Q: The target is the protein with UniProt accession P30636.

Its sequence is: MSKKLKPFEILEDSCASVCIWLNGEPTAISNRAENLWNKAKYRVATDGAVNEILKRKSFVEWPHIICGDFDSINKQIDTKNAKVVHLPDQDYTDLSKSVQWCLEQKTLTSWEFENIVVLGGLNGRFDHTMSTLSSLIRFVDSQTPVIVLDSRNLVLAVPTGDSNLDVNLEMTTKMCGIIPIVQKETIVSSIGLKYEMENLALEFGKLISTSNEVTTSQVFLKSSSSLIFSIELENWVYKLDSL

The starting nanobody is: EVQLVESGGGLVQPGRSLTLSCAASGFTFSSYYMGWYRQAPGKQRELVAAIYESGKLYADSVRGRFTISRDNAKNSIYLQMNSLRPEDTALYYCARYTEGSWDSSGFDYWGQGTQVTVSS

This is the structural model for those sequences.
């Protein structure tokens, strides 16, 4: 059986998620992103994100957890009633440490959630964007999906082997990319795209699939290595002005 | 220098078949992704199929009806077009891929094209 990927479930009211707010450049956060944060079962902010959350205090709930390096925590951050979690390992990125900590809570504290949603990490310093993609690949085989979202993009890793990706066609422009970011030749086959691949070699620096388009609500991908899949969201700011 | 010469176009009835050929010269043929594009009157040029080694890519509008193939010994690619429809009427181009997008910006050399007309 192929792996089922349901990245649009994070946008459903019934989905229990951990939402991680990374410290990144402010991006336009739609009502959709604020709702995801406010409705999250567990809200986790990195220490660099606290100031941005404070700027939005009329619209977003305070985090349950503030995590980061001890040195960042000591920068006069008012944590209020949030639990402070110190993640000092300098060998891993803030995103990787935060995701790993959340996954551990399923066994250590019996947290119950179906997805990890990450706000931020796709804007600002470009090397941080690349680090975000590296972390997605690191967790590609997790039983709990990790999905990164900003105002225009939904991004996830697709594992080696066969995958079926559920797409909510009403929430997307359908424009998508299939990015062979693992540093080797990646053989891909697909069903449900405007440009279908049949054992086509993709490789970063040779051929990547950009400006492709989802044509069905179920997309099949077979891949010889992990991939980054990105899909453009509808511009909800302009289409959801009355909520 | 680099030359791509298409042949095999013509007028056919709906439901019939054609095979297009593209003979390439002036470069190391086996090292490149190659593709077929088409342009119908009043429309933008669109990718039909591409091939690299044994791997293939098809526009969903032609998948199952068209087959791309490659013969490195003859420096040629082919497009077998079955179950032709009037909307397949277009000027068909052979092209060589270098890098970039499939929307034509990733192809650096083009043939002159061969006309395919599907009409009853």
């Amino acid at each position: 059986m192929s792996k089922k990927l349901k990245p649009f479930e994070i946008l459903e009211d019934s989905c229990a998620s951990v939402c991680i707010w990374l410290n990144g450049e402010p991006t336009a956060i739609s009502n959709r992103a604020e709702n995801l944060w406010n409705k999250a079962k567990y809200r986790v902010a990195t220490d660099g994100a606290v100031n941005e959350i404070l700027k939005r205090k009329s619209f977003v709930e305070w985090p349950h957890i503030i995590c980061g390096d001890f040195d960042s925590i000591n920068k006069q951050i008012d944590t209020k009633n949030a639990k402070v979690v110190h993640l000092p390992d300098q060998d891993y990125t803030d995103l990787s440490k935060s995701v790993q900590w959340c996954l551990e809570q399923k066994t250590l504290t019996s947290w119950e959630f179906e997805n990890i949603v990450v706000l931020g990490g796709l804007n600002g310093r470009f090397d941080h964007t690349m680090s975000t993609l590296s972390s997605l690949i690191r967790f590609v085989d997790s039983q709990t999906p990790v999905i990164v979202l900003d105002s225009r993009n939904l991004v996830l890793a697709v594992p080696t082997g066969d995958s079926n990706l559920d797409v909510n066609l009403e929430m997307t422009t359908k424009m998508c990319g299939i990015i062979p970011i693992v540093q080797k030749e990646t053989i891909v086959s697909s069903i449900g795209l405007k440009y279908e691949m049949e054992n086509l070699a993709l490789e970063f620096g040779k051929l990547i699939s950009t400006s492709n388009e989802v044509t069905t609500s179920q997309v099949f991908l077979k891949s010889s290595s992990s991939l980054i899949f990105s899909i453009e969201l509808e511009n909800w700011v302009y289409k959801l002005d009355s909520l | 220098e680099v030359q791509l010469v298409e042949s095999g176009g013509g007028l056919v009835q709906p439901g019939r078949s054609l095979t297009l050929s593209c003979a390439a010269s002036g470069f190391t043929f086996s090292s490149y992704y190659m593709g077929w594009y088409r342009q119908a009157p009043g429309k933008q040029r669109e990718l039909v199929a591409a091939i690299y080694e044994s791997g293939k890519l098809y526009a969903d509008s032609v998948r199952g009806r068209f087959t791309i193939s490659r013969d490195n010994a003859k420096n040629s690619i082919y497009l077998q077009m079955n179950s032709l429809r009037p909307e397949d009427t277009a000027l068909y181009y052979c092209a060589r891929y270098t890098e970039g997008s499939w929307d034509s910006s990733g192809f650096d050399y083009w043939g002159q094209g061969t006309q395919v007309t599907v009409s009853s």

A: All structures and binding outcomes here are computed predictions, not measurements.

Q: With that nanobody as the template, what does M34Y/E99S/D103T do?

A: Predicted affinity decreases. In the binder's CDR3 loop, Asp103 has no stable contact, whereas Thr103 rests against target Tyr195 and Ser211 and hydrogen-bonds to the Thr210 backbone. Binder position 99 only grazes target Lys206, and position 34 in CDR1 stays off the interface. Binder Tyr33 loses its hydrogen bond to the target's Ala201 backbone, which may offset the gains.

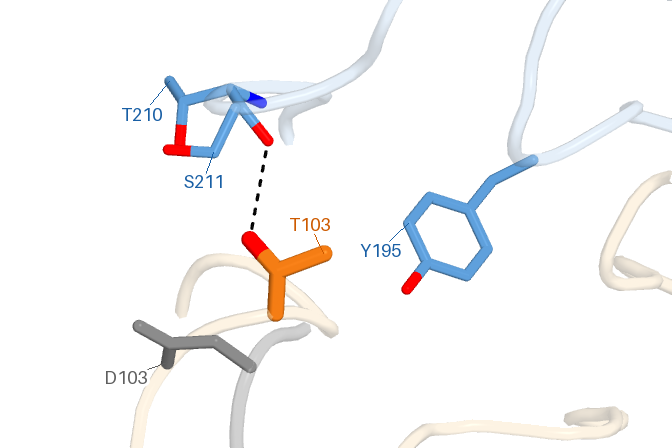
D103T is shown with target Tyr195, Thr210 and Ser211, with the old side chain gray, the new one orange and target residues blue. Dashes in these pictures mark polar contacts in a single prediction; the text follows the consensus of the predictions, so the two can differ.

Q: What about S54K/E99S?

A: Predicted affinity is essentially unchanged, so the template stays. In CDR2, Lys54 brushes target Glu198, as serine does. Binder Ser99 makes only glancing contact, although neighboring Gly100 gains backbone hydrogen bonds with target Lys206 and Ile208.

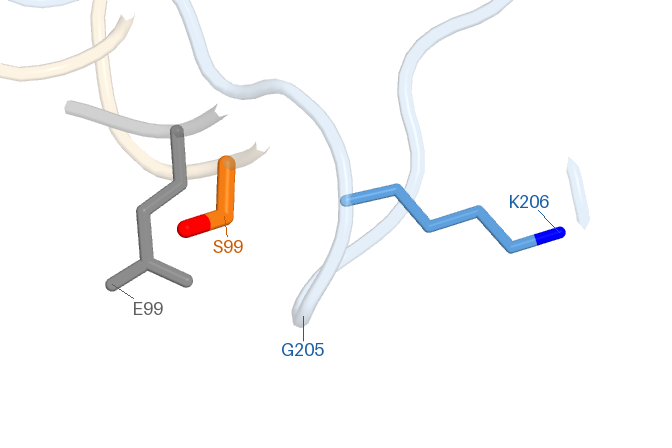
E99S is shown with target Gly205 and Lys206.

Q: And S54K/A59V/E99T?

A: This mutant is predicted to bind better and becomes the template. In CDR2, Ala59 touches target Tyr195, while the larger Val59 also reaches Lys194. Binder Thr99 hydrogen-bonds to the backbone of target Gly205 and Lys206, a job suited to a short hydroxyl side chain. The binder's Gly100 bonds appear again, and its Ser101 bonds to target Thr210. Since the previous mutant also has Lys54, valine or threonine probably makes the difference, but their effects cannot be separated.

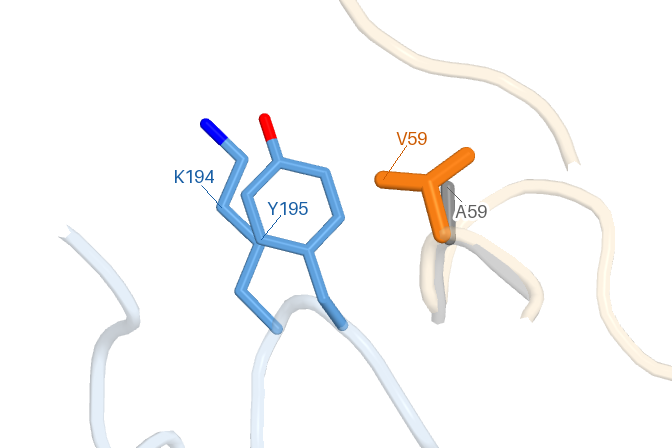
A59V is shown with target Lys194 and Tyr195.

Q: How does Y58R/S101W fare?

A: It underperforms the template in silico. In CDR2, Arg58 keeps the backbone bond with target Glu196 and replaces tyrosine's packing against Glu198 with a salt bridge. Binder Trp101 leans on target Ile208 but gives up serine's hydrogen bonds to Thr210. Binder Val59 and Tyr97 also lose contact with target Tyr195 and Leu207, respectively. The new charge pair apparently cannot make up for these losses.

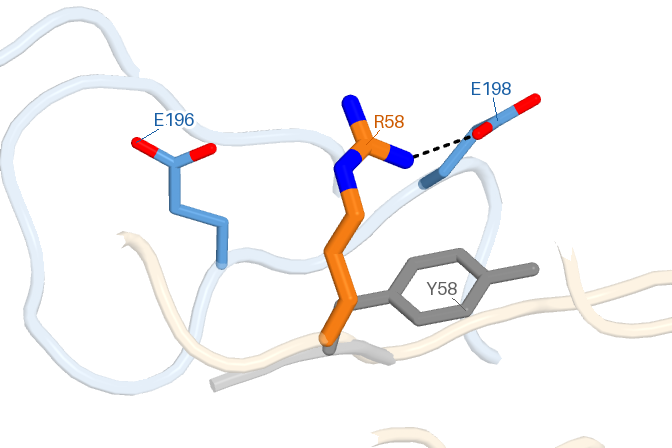
Y58R is shown with target Glu196 and Glu198.

Q: What happens with V59Y/T99E/S101T?

A: Predicted affinity is lower. Binder Tyr59 touches the same residues as valine, but CDR3 loses several hydrogen bonds. Its Glu99 lacks threonine's bonds to target Gly205 and Lys206, its Gly100 no longer pairs with the target backbone, and its Thr101 trades serine's bonds to target Thr210 for contact with Ser211. That loosening is a plausible cause.

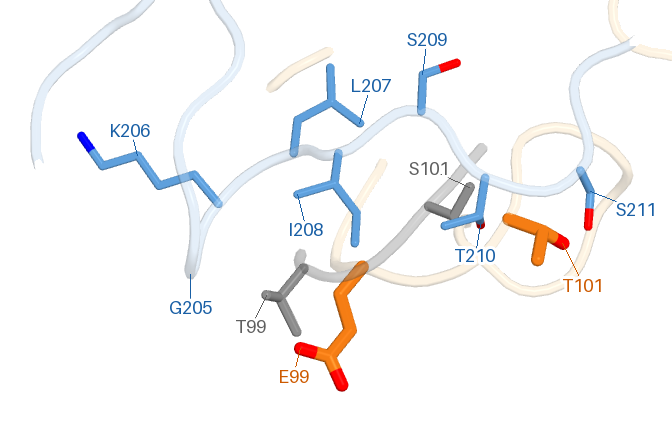
S101T and T99E are shown with the target stretch from Gly205 to Ser211.

Q: What does M34Y/D103T/S104D do?

A: Predicted affinity increases slightly, and all three substitutions carry forward. Unlike aspartate, binder Thr103 contacts target Tyr195, Ser211 and the Thr210 backbone. Binder Asp104 just reaches target Thr210, and binder Tyr34 has no partner. In CDR2, Tyr52 shifts from target Ala201 onto Leu200 and Leu207, while Lys54 meets target Glu185. M34Y/D103T also appears in the first mutant, so its value seems to depend on the surrounding sequence.

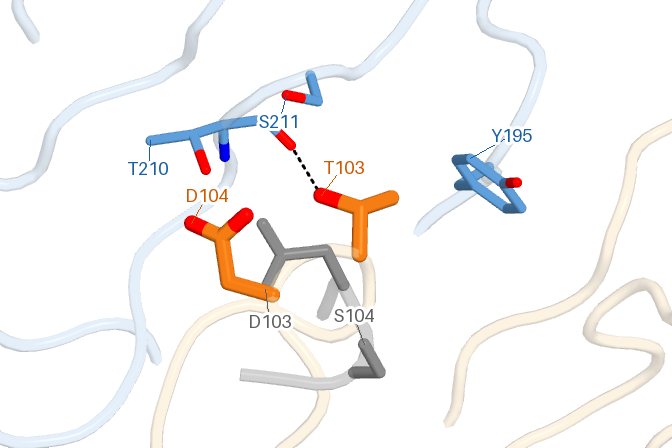
D103T and S104D are shown with target Tyr195, Thr210 and Ser211.

Q: And T98P/D104S?

A: The prediction hardly moves, and the template stays. Neither threonine nor proline at CDR3 position 98 holds the target, and binder Ser104 drops aspartate's faint contact with target Thr210. Nearby hydrogen bonds are lost at binder Gly100 and Ser101 and gained at Trp102, perhaps balancing out.

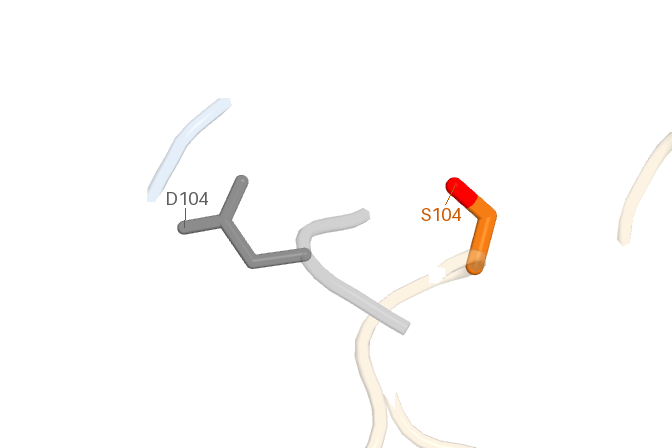
D104S is shown with the old binder laid onto the new pose.

Q: What about G55L alone?

A: Predicted affinity decreases sharply. In CDR2, Gly55 lies lightly against target Glu198, Asn199 and Leu200. With leucine, the binder cannot be placed reliably, so its contacts are unknown. Glycine has no side chain and permits unusual backbone angles, so leucine may crowd the target or distort this turn.

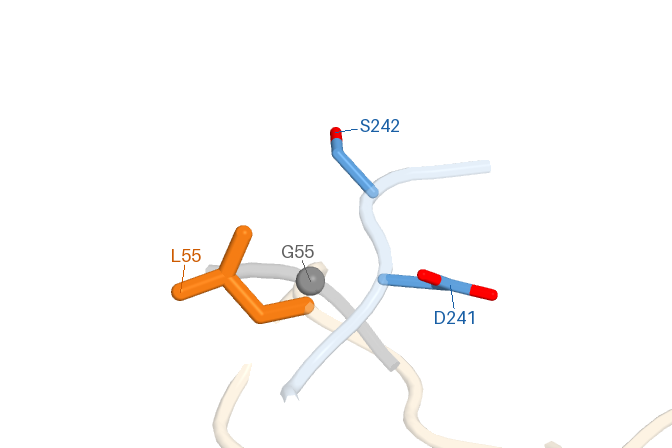
G55L is shown with target Asp241 and Ser242, with the old binder laid onto the new pose.

Q: How does S31D/T98P/D104S compare?

A: It roughly matches the template in silico and is not kept. Binder positions 31, in CDR1, and 98 have no lasting contact before or after. Binder Ser104 now lies against target Tyr195, and binder Trp102 against target Ile208 and Thr210, but the loop loses hydrogen bonds at Gly100 and Ser101.

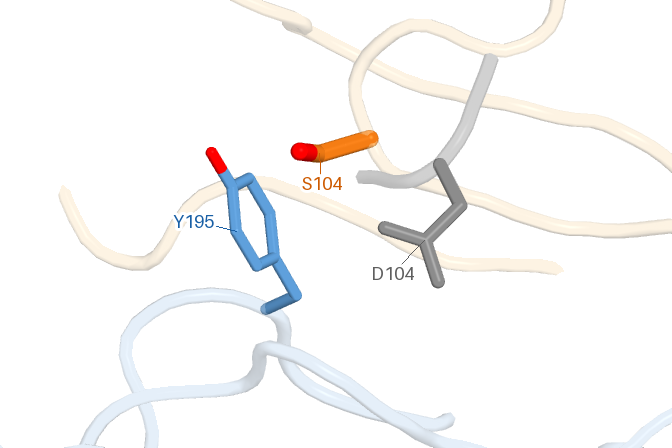
D104S is shown with target Tyr195, with the old binder laid onto the new pose.

Q: And S31D/T99S/D104S?

A: Predicted affinity is higher, making this the template. None of the new side chains holds the target steadily, and binder Ser99 gives up threonine's packing against target Lys206. The bond to the target's Thr210 backbone passes from binder Ser101 to Trp102. The loop may settle more favorably, but the contacts do not clearly explain the gain.

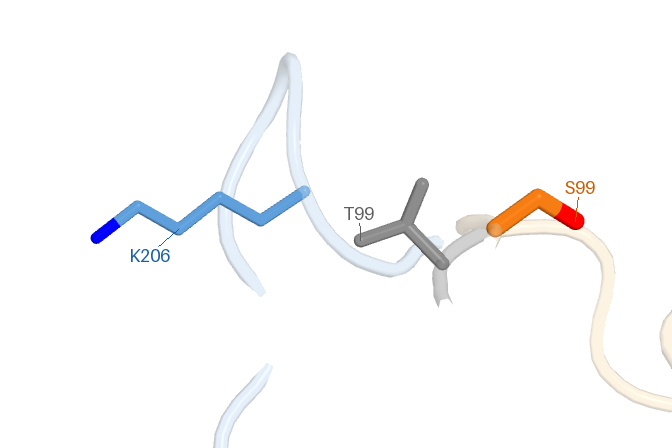
T99S is shown with target Lys206.

Q: What does T98P/T103V change?

A: Predicted affinity stays level, so neither substitution is kept. Binder position 98 remains off the interface, and Val103 sits against target Tyr195 as threonine does. Their similar shapes suggest that packing matters more here than the hydroxyl.

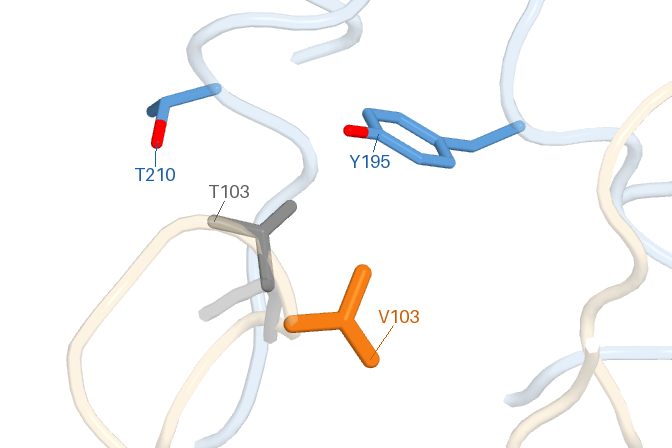
T103V is shown with target Tyr195 and Thr210.

Q: What about Y58N/V59N?

A: This mutant is predicted to bind worse. Binder Asn58 retains the backbone bond with target Glu196 but swaps ring packing against Glu198 for a hydrogen bond. Binder Asn59 touches target Tyr195, where valine touches Lys194. Binder Trp102 loses its bond to target Thr210, and binder Thr103 leaves target Tyr195. Small polar amides may cover this strand less well than tyrosine and valine.

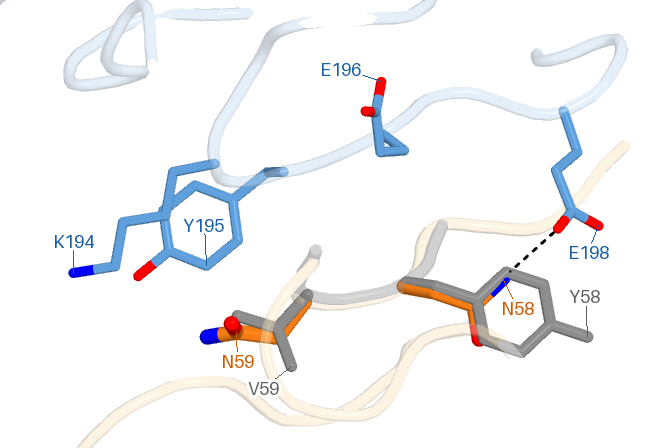
Y58N and V59N are shown with target Lys194, Tyr195, Glu196 and Glu198.

Q: How does D31S/S99L/T103V do?

A: It performs about like the template in silico and is set aside. Binder positions 31 and 99 lack stable contacts either way, and Val103 preserves the packing against target Tyr195.

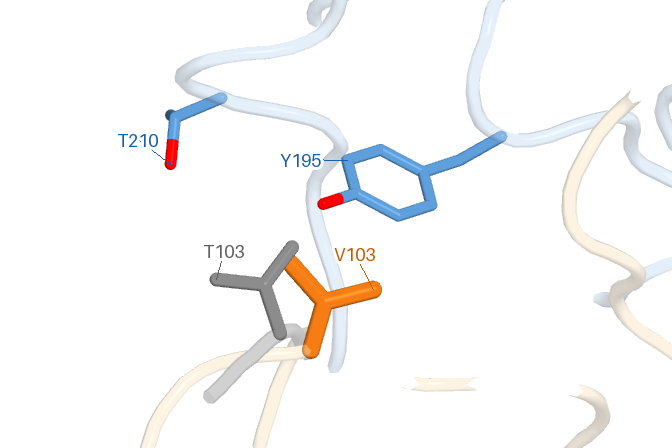
T103V is shown beside target Tyr195 and Thr210.

Q: And K56H?

A: Predicted affinity decreases. In CDR2, both lysine and histidine pair with target Glu198 through the backbone, so local contacts do not explain it. Farther away, binder Trp102 and Thr103 lose their links to target Thr210 and Tyr195, respectively. The effect may be indirect, with gains such as a salt bridge from binder Arg63 to target Glu198 failing to compensate.

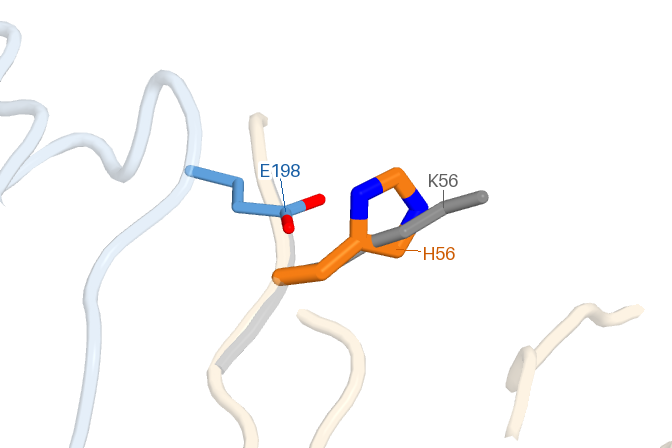
K56H is shown with target Glu198.

Q: Which design is best overall?

A: The current template, carrying S31D/M34Y/S54K/A59V/E99S/D103T, is predicted to bind far better than the starting nanobody, with a confidently modelled interface.

Its sequence is: EVQLVESGGGLVQPGRSLTLSCAASGFTFSDYYYGWYRQAPGKQRELVAAIYEKGKLYVDSVRGRFTISRDNAKNSIYLQMNSLRPEDTALYYCARYTSGSWTSSGFDYWGQGTQVTVSS

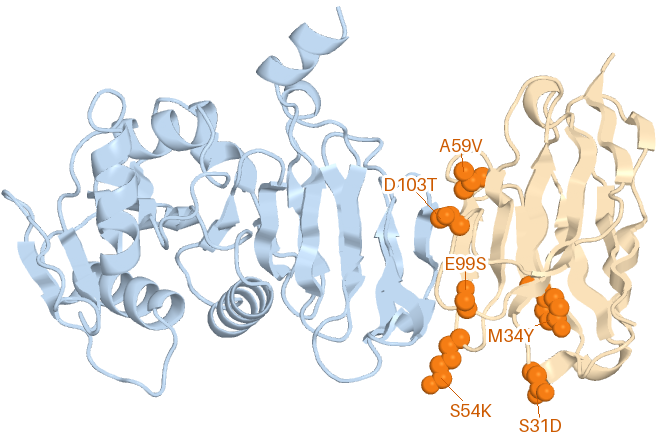
The whole final complex is shown with the target pale blue, the binder pale orange and side chains that differ from the start as orange spheres.

Q: What does this target want from a binder?

A: The predictions favor a CDR2 that runs along the target's exposed strand. Binder Lys54, Lys56, Tyr58 and framework Asp60 pair backbone to backbone with target Ala201, Glu198, Glu196 and Lys194, respectively. The favored binder residues are glycine at 55, lysine at 56, tyrosine at 58, a compact hydrophobic valine at 59, and lysine at 54, which forms a salt bridge with target Glu185.

They also favor covering two hydrophobic patches. Target Tyr195 takes binder Leu47, Leu57 and a small branched residue at 103, either threonine or valine. Target Leu200 and Leu207 take the binder's aromatic Tyr52 and Trp102. Binder positions 31, 98 and 104 appear tolerant.

The predictions argue most strongly against leucine at 55, and also against histidine at 56. Replacing Tyr58, enlarging Ser101 or restoring Glu99 looks unfavorable too, though each appears only alongside other substitutions.